Engineer: The target is a CheC-like protein domain-containing protein from Petrotogaceae: MSIYDEINEQKLDALKELGNIGAGNAATAISTMLNKKIDITVPSAEIIPISELWEEFSDPEEITAGAMIEIGGELHGAILFLLGTQETKQILELLKLPRPEDLTEIDEMTSSAIGEVGNIMCSSYISAISNFTGLNIHSLPPKITVDMLTAIVSESSLMVTEGSDFVILIRTDINIEEYERNVKGFLIYLSDENNIIKLLKAIGMGTNNE

The starting antibody Fv is: VH: EVQLQQSGPVLVKPGASVKISCKASGYDFLLHLMHWVRQSNGKSLEWIGRIRPLYDKKSYKHNFKDKASLTVDKSSSTAYMELHSLTSEDSAVYYCARGVLDYWGQGTTLTVSS VL: QAVVTQESALTTSPGETVTLTCRSSTGTVASGRIVNWVQEKPDHLFTGLIAGATNRFPGVPARFSGSLIGDKAALTITGAQTEDEAIYFCALLYRGLNVFGGGTKLTVL

A model of the two together, with the target as the first chain:
Amino acid sequence: MSIYDEINEQKLDALKELGNIGAGNAATAISTMLNKKIDITVPSAEIIPISELWEEFSDPEEITAGAMIEIGGELHGAILFLLGTQETKQILELLKLPRPEDLTEIDEMTSSAIGEVGNIMCSSYISAISNFTGLNIHSLPPKITVDMLTAIVSESSLMVTEGSDFVILIRTDINIEEYERNVKGFLIYLSDENNIIKLLKAIGMGTNNE
Amino acid sequence: EVQLQQSGPVLVKPGASVKISCKASGYDFLLHLMHWVRQSNGKSLEWIGRIRPLYDKKSYKHNFKDKASLTVDKSSSTAYMELHSLTSEDSAVYYCARGVLDYWGQGTTLTVSS
Amino acid sequence: QAVVTQESALTTSPGETVTLTCRSSTGTVASGRIVNWVQEKPDHLFTGLIAGATNRFPGVPARFSGSLIGDKAALTITGAQTEDEAIYFCALLYRGLNVFGGGTKLTVL
Repeated sequence: MSIYDEINEQKLDALKELGNIGAGNAATAISTMLNKKIDITVPSAEIIPISELWEEFSDPEEITAGAMIEIGGELHGAILFLLGTQETKQILELLKLPRPEDLTEIDEMTSSAIGEVGNIMCSSYISAISNFTGLNIHSLPPKITVDMLTAIVSESSLMVTEGSDFVILIRTDINIEEYERNVKGFLIYLSDENNIIKLLKAIGMGTNNE
Repeated sequence: EVQLQQSGPVLVKPGASVKISCKASGYDFLLHLMHWVRQSNGKSLEWIGRIRPLYDKKSYKHNFKDKASLTVDKSSSTAYMELHSLTSEDSAVYYCARGVLDYWGQGTTLTVSS
Repeated sequence: QAVVTQESALTTSPGETVTLTCRSSTGTVASGRIVNWVQEKPDHLFTGLIAGATNRFPGVPARFSGSLIGDKAALTITGAQTEDEAIYFCALLYRGLNVFGGGTKLTVL
């Protein structure tokens, strides 16, 4: 029995809707924090071999700043907030912080700023999912890294999926409007089969509630 | 275990189209990428494109996007590459290869007569 | 745009250690870069050895190892054997596209 027999197209569509609920709440929270308009894309929801995650990104080797926030409680998983180098500098400008010249080694102030934005996004995302599903979910402190995009996503996926070759990836692209330069980033929910099945059952997509 | 069985050698005239098959077994065909690669003069390898069968998601190297068309038949676990408007310069051995390039088909020799 | 360069040929002896390299024209092969190593044996027999610069596929002998050395990706064969005589290709991911090197012909005398 293949993973896509358990998590079919209809269930993937439901995960897209959950992603939209979480990302929408996160966008509202960040819009309030930054006093800027936030646009989000319609989420994608896919089952992907971890060894093939690079295929999901147009520039998988782009140097990226990432906040990874692990989820605990009744669900296990992770939320990633990811920004390119230019976008990271623009966020720091919006927060009125010094702009680093080189992101290959992140200073403590930049790490704290990215972590704070990521934590607000993740807490808002999780709060919306928790309210919608009734599941008790909490976040752990953010882990900040700078690496190639696909390295961050792959390492986080391996952590989340313990013993699986596949990850369920729910991705939303975000755009933070800033005068004439928009700040673009990724908001990604990473999960495994077991936790996605719990999530789906909580919204009535189990065998007895279909 | 994992096997990729390609269709046999093909001899065609310039201007023709051909469709090369790659039948997969021993793994979950729908979830893994399938790559297509050609080897000219028995030396250099050239990546043509890839497809993710489950979602019908395709990517092509720029110079092949009008030359090649990738498809799958989900029910038979078979990937296809159709090559269009063939010239003698398209004569090569064509391979399918799984996901991370771990398993390869046996190759399909294409000869385009001059 | 991107050019991947490998040694055209190398010669080694049984029991020796040999290192093949893979360089990109677009810059350093940094940590996290997607690098695959593939072996071609006679009669067009292709098999994968390494994915993700360092991860050996199941069934690949332990004498094969992948690494990053300086600005390059490397395939090291520790204690080369006569059956290791083959052509070795690296493939680098560049902007979502695979770019193959020209291949290294390894001779084991």

How does it sit?

Analyst: All structures and binding effects here are model predictions, not experimental findings. Numbering is sequential along each chain; H: and L: mark heavy and light chains, and target residues have no prefix.

H:Arg52 and H:Lys57 form salt bridges across an acidic patch of Glu46, Glu52, Glu55 and Glu56. Both chains pack around Trp54, while the first heavy-chain loop reaches Tyr4 and Pro49.

Engineer: Take H:L33F with H:R52H. H:Leu33 lies against Glu52, Trp54 and Glu55, and H:Arg52 pairs with both glutamates. Beneficial, detrimental or neutral?

Analyst: Neutral, by prediction, so the start remains the working design. The phenylalanine keeps a backbone hydrogen bond to Glu52 and rests on Glu55 and Glu56, while the histidine loses the salt bridges. A new H:His35 hydrogen bond to Glu55 may help compensate.

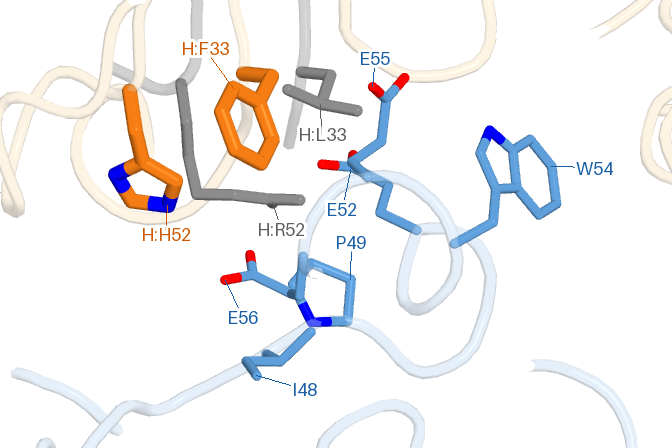
H:L33F and H:R52H near Glu52, Trp54 and Glu55, with old side chains gray, new ones orange and target residues blue. Throughout, dashed lines are the polar contacts of just the one model drawn; the description keeps to bonds found in a majority of the models.

Engineer: H:L33R replaces the same leucine, and L:G96Q a glycine grazing Trp54, Ser58 and Pro60. How does this variant compare with the working design?

Analyst: Its predicted affinity falls far short. No reliable binding arrangement emerges, so contacts cannot explain the loss or separate the substitutions.

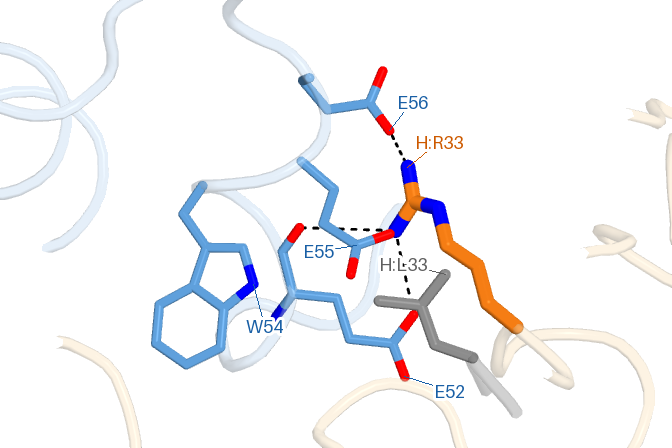
H:L33R beside Glu52, Trp54, Glu55 and Glu56.

Engineer: H:L54I changes a leucine in the second heavy-chain loop that rests on Tyr4. Tighter, looser or the same?

Analyst: About the same in the prediction, and it is not kept. Isoleucine also rests on Tyr4, probably because its size and hydrophobicity are so similar.

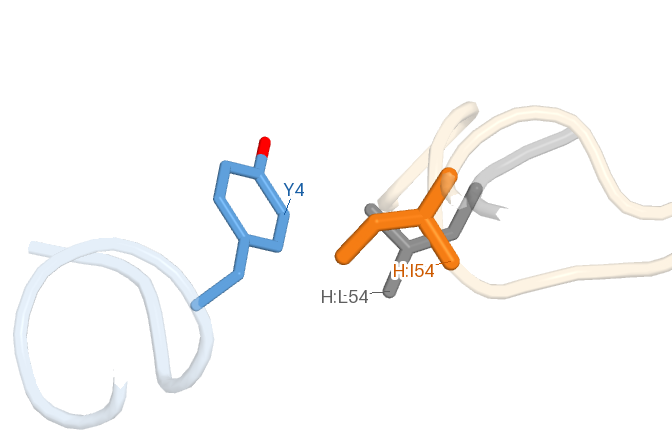
H:L54I beside Tyr4.

Engineer: H:D28N removes the charge from an aspartate hydrogen-bonded to Ser2 and Tyr4. Which label fits?

Analyst: Beneficial, as modelled, and this becomes the working design. The asparagine gives up those bonds and merely brushes Asp5. Elsewhere, L:Asn98 gains a hydrogen bond to Glu55, and L:Arg33 trades Glu61 for Trp54. Less negative charge may suit this acidic surface, but the local contacts do not explain the gain.

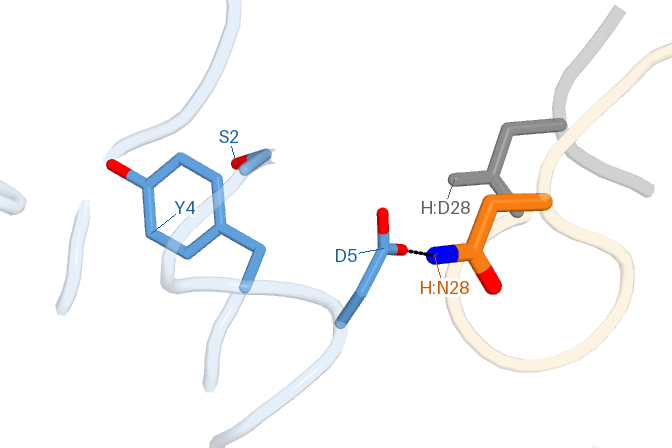
H:D28N with Ser2, Tyr4 and Asp5.

Engineer: How does H:L33H with H:R50Q compare? The leucine now touches Glu52 and Glu55, and the arginine holds Glu55 by a salt bridge and a bond to its backbone.

Analyst: It is predicted to fall far below the working design. The histidine hydrogen-bonds to Glu52 and Glu56, but the glutamine only leans on Glu55, and H:Arg52 loses its bridge to Glu52. The new hydrogen bonds may be poor replacements for charge pairs.

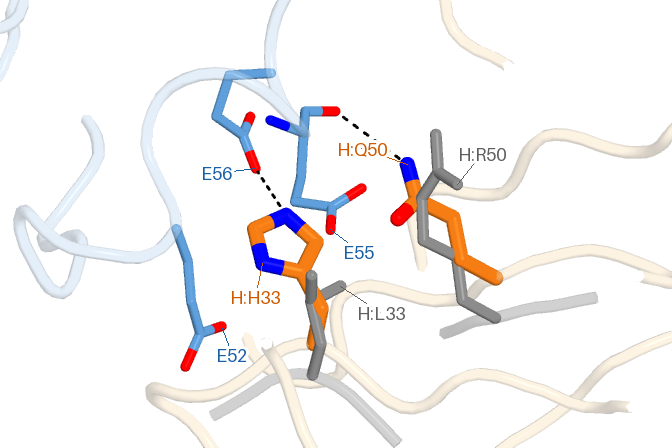
H:L33H and H:R50Q with Glu52, Glu55 and Glu56.

Engineer: Pair H:L33H with H:Y55M instead. The tyrosine contacts Leu12 and Glu46 and bonds to the Ile47 backbone. Your verdict?

Analyst: Looser, in the model. The histidine again bonds to Glu52 and Glu56, while methionine retains only Leu12. H:Arg52 loses its Glu52 bridge in both H:L33H variants, suggesting competition for that glutamate, though the tyrosine's loss could also matter.

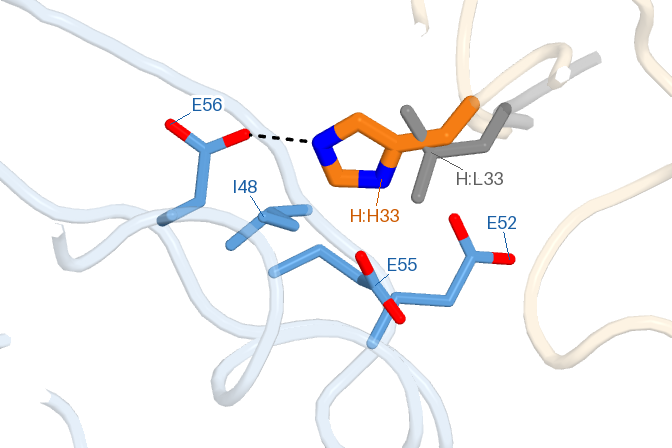
H:L33H among Ile48, Glu52, Glu55 and Glu56.

Engineer: H:N28G and H:H35R replace residues lightly touching Asp5 and Glu55, respectively. Beneficial, detrimental or neutral?

Analyst: Detrimental, by prediction. The glycine has no lasting contact. The arginine forms a salt bridge to Glu55, but H:Arg50 stops packing there and L:Asn98 loses its hydrogen bond. It may crowd existing partners, or glycine may loosen its loop.

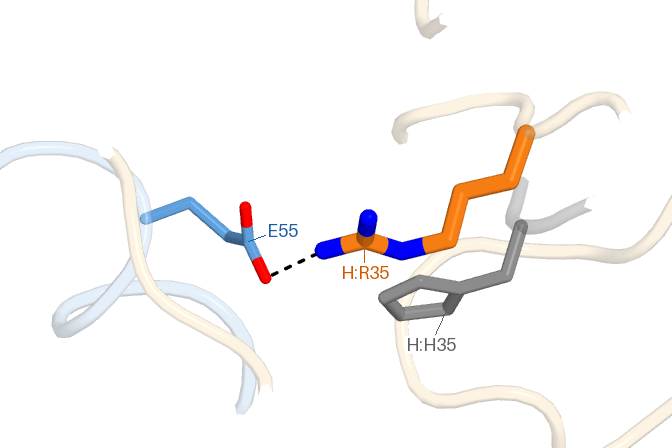
H:H35R beside Glu55.

Engineer: Consider H:L54I with L:G96K. The leucine now skims Leu12, and the glycine, in the third light-chain loop, skims Phe57, Ser58 and Pro60. How does the affinity compare?

Analyst: It is predicted to outperform the working design, and both substitutions carry forward. The isoleucine has no persistent contact. The lysine lies along Trp54, Glu55, Phe57, Ser58 and Pro60, hydrogen-bonding to the backbones of Glu55 and Phe57. Its long chain offers packing, and its amine suits backbone carbonyls. Since H:L54I alone is neutral in the starting design, lysine is the likelier contributor.

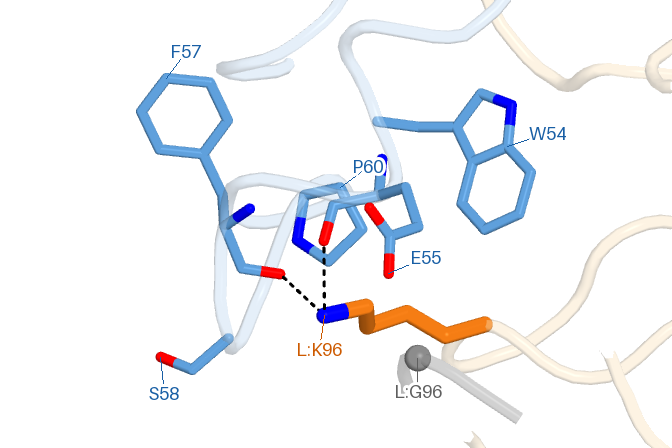
L:G96K with Trp54, Glu55, Phe57, Ser58 and Pro60.

Engineer: H:L33K with H:R52Q changes the leucine on Glu52, Trp54 and Glu55, and the arginine now bridging Glu52, Glu55 and Glu56. Tighter, looser or the same?

Analyst: Much looser, as computed. The new lysine pairs with Glu55 and Glu56, but the glutamine hardly engages and the antibody shifts. Trp54 loses its packing with H:33, H:Arg50 and L:Lys96. Relocating the positive charge apparently cannot make up for those losses.

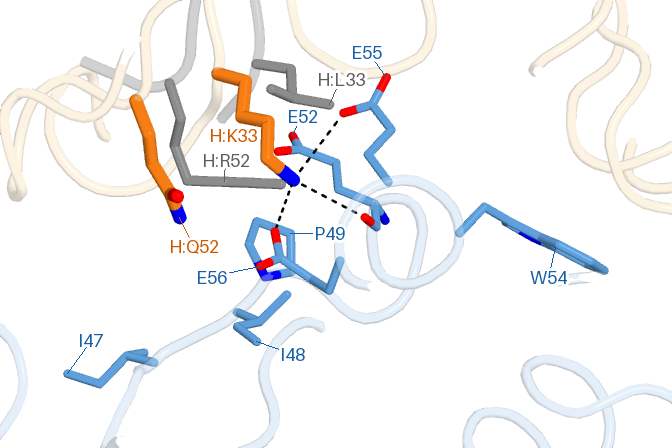
H:L33K and H:R52Q near Glu52, Trp54, Glu55 and Glu56.

Engineer: L:F57L changes a residue with no stable target contact, and L:K96G removes the lysine lying between Trp54 and Pro60. Which label applies?

Analyst: Detrimental, the model says. The leucine stays out of contact, and glycine only grazes Phe57 and Ser58. H:Leu33 and H:Arg50 also leave Trp54. This supports a role for the lysine, although an indirect effect of L:F57L remains possible.

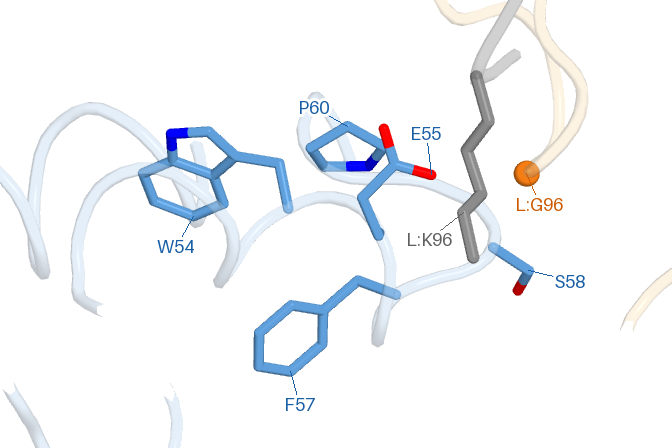
L:K96G with Trp54, Glu55, Phe57, Ser58 and Pro60.

Engineer: H:H32N replaces a histidine resting on Pro49 and Phe166. How does it measure up?

Analyst: It falls short of the working design in predicted affinity. Asparagine makes only glancing contact with Pro49, Glu52 and Phe166. The ring probably supplies a packing surface that the smaller amide lacks.

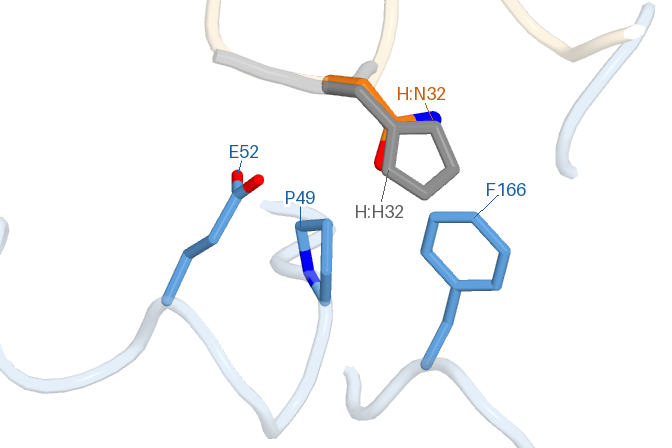
H:H32N near Pro49, Glu52 and Phe166.

Engineer: H:N28D restores aspartate where asparagine brushes Asp5, and H:Y55H replaces the tyrosine touching Glu46 and the Ile47 backbone. Your verdict?

Analyst: Tighter, by prediction, making this the working design. The aspartate hydrogen-bonds to Ser2 and the Ile3 backbone, and the histidine to Glu46, while H:Leu30 and H:Ile54 settle against Tyr4. Either substitution could contribute. Given the earlier gain from H:D28N, the preference at H:28 may depend on its surroundings, or the histidine may outweigh a cost there.

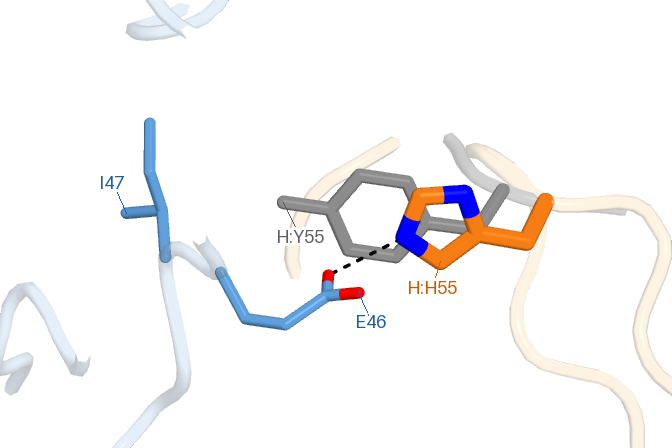
H:Y55H beside Glu46 and Ile47.

Engineer: H:H32V and H:I54E replace the residues against Pro49 and Tyr4, respectively. Beneficial, detrimental or neutral?

Analyst: Strongly detrimental in the prediction, with no dependable structure from which to read contacts. Losing the ring and placing a carboxylate near an acidic surface are both plausible causes.

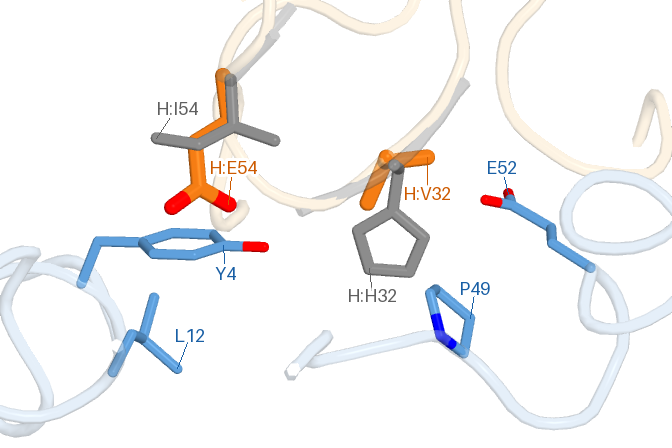
H:H32V and H:I54E overlaid on the working design's pose, with Tyr4, Leu12, Pro49 and Glu52.

Engineer: H:H32K with H:R52F changes that same histidine and the arginine paired with Glu52, Glu55 and Glu56. How does it compare?

Analyst: Its expected affinity is far below the working design's, and its placement is uncertain. Phenylalanine cannot form salt bridges, and lysine may fit Pro49 poorly, but their effects cannot be separated.

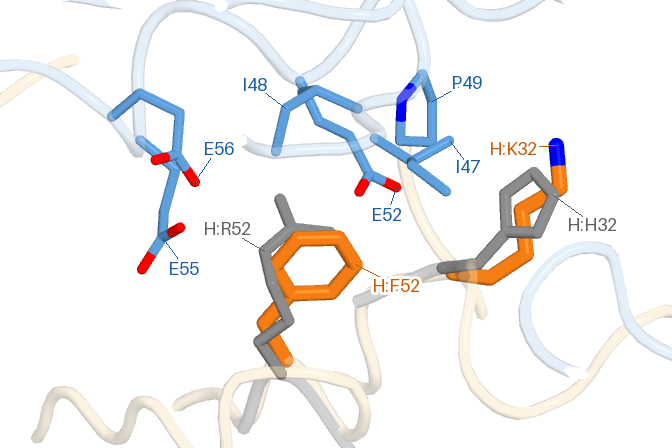
H:H32K and H:R52F overlaid on the working design's pose, near Pro49, Glu52, Glu55 and Glu56.

Engineer: H:V100T changes a valine just reaching Ser51, and L:G32M a glycine skimming Met148, Thr150 and Ala151. Tighter, looser or the same?

Analyst: About the same, as modelled, so neither is kept. Threonine still just reaches Ser51, methionine finds no steady partner, and L:Arg33 swaps Glu61 for Asp147. Both positions seem peripheral.

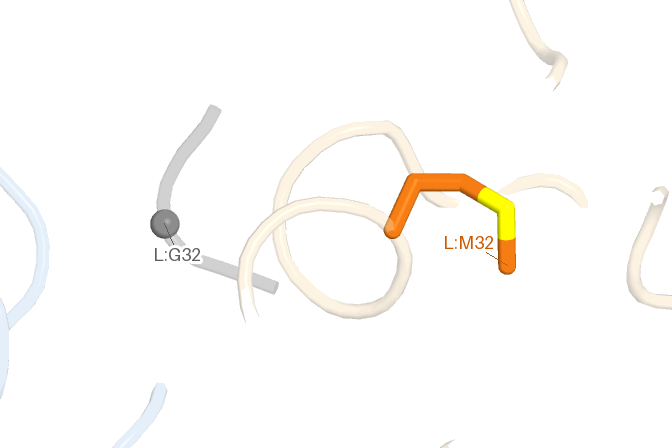
L:G32M with the earlier binder overlaid on the new pose and no target residue close enough to draw.

Engineer: Which design is best overall?

Analyst: The one carrying H:L54I, H:Y55H and L:G96K, with H:Asp28 restored. It is predicted to bind far better than the start, with a confidently modelled interface: VH: EVQLQQSGPVLVKPGASVKISCKASGYDFLLHLMHWVRQSNGKSLEWIGRIRPIHDKKSYKHNFKDKASLTVDKSSSTAYMELHSLTSEDSAVYYCARGVLDYWGQGTTLTVSS VL: QAVVTQESALTTSPGETVTLTCRSSTGTVASGRIVNWVQEKPDHLFTGLIAGATNRFPGVPARFSGSLIGDKAALTITGAQTEDEAIYFCALLYRKLNVFGGGTKLTVL

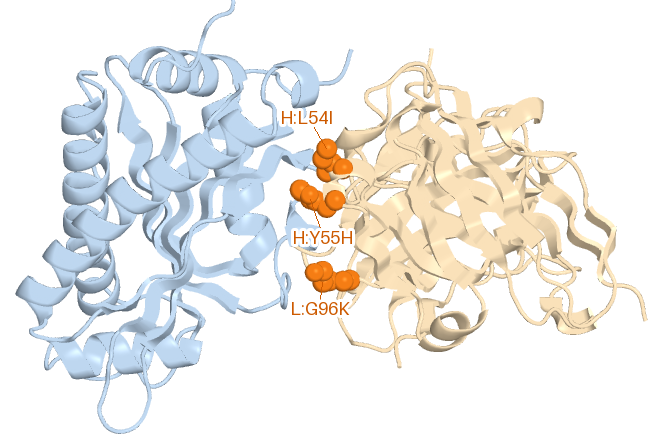
The whole final complex, with the target pale blue, the binder pale orange and side chains differing from the start as orange spheres.

Engineer: What does this target want from a binder?

Analyst: The predictions favor packing around Trp54 alongside well-placed positive charge. H:Leu33, H:Arg50, L:Ile34 and L:Leu93 surround the tryptophan, joined by L:Lys96, which also bonds to the target backbone. H:Arg52 and H:Lys57 meet the acidic patch, and L:Arg33 meets Glu61. Nearby, they favor a histidine ring at H:32 against Pro49, hydrophobic residues at H:30, H:31 and H:54 around Ile3 and Tyr4, and the hydrogen-bonding combination of H:Asp28 and H:His55.

They discourage asparagine at H:32 and a return to glycine at L:96. Polar or charged residues at H:33 fare poorly, as do most replacements of the arginines at H:50 and H:52, though all that evidence comes from paired substitutions. Extra positive charge is not enough by itself: it seems to help where it adds contacts while preserving the packing around Trp54.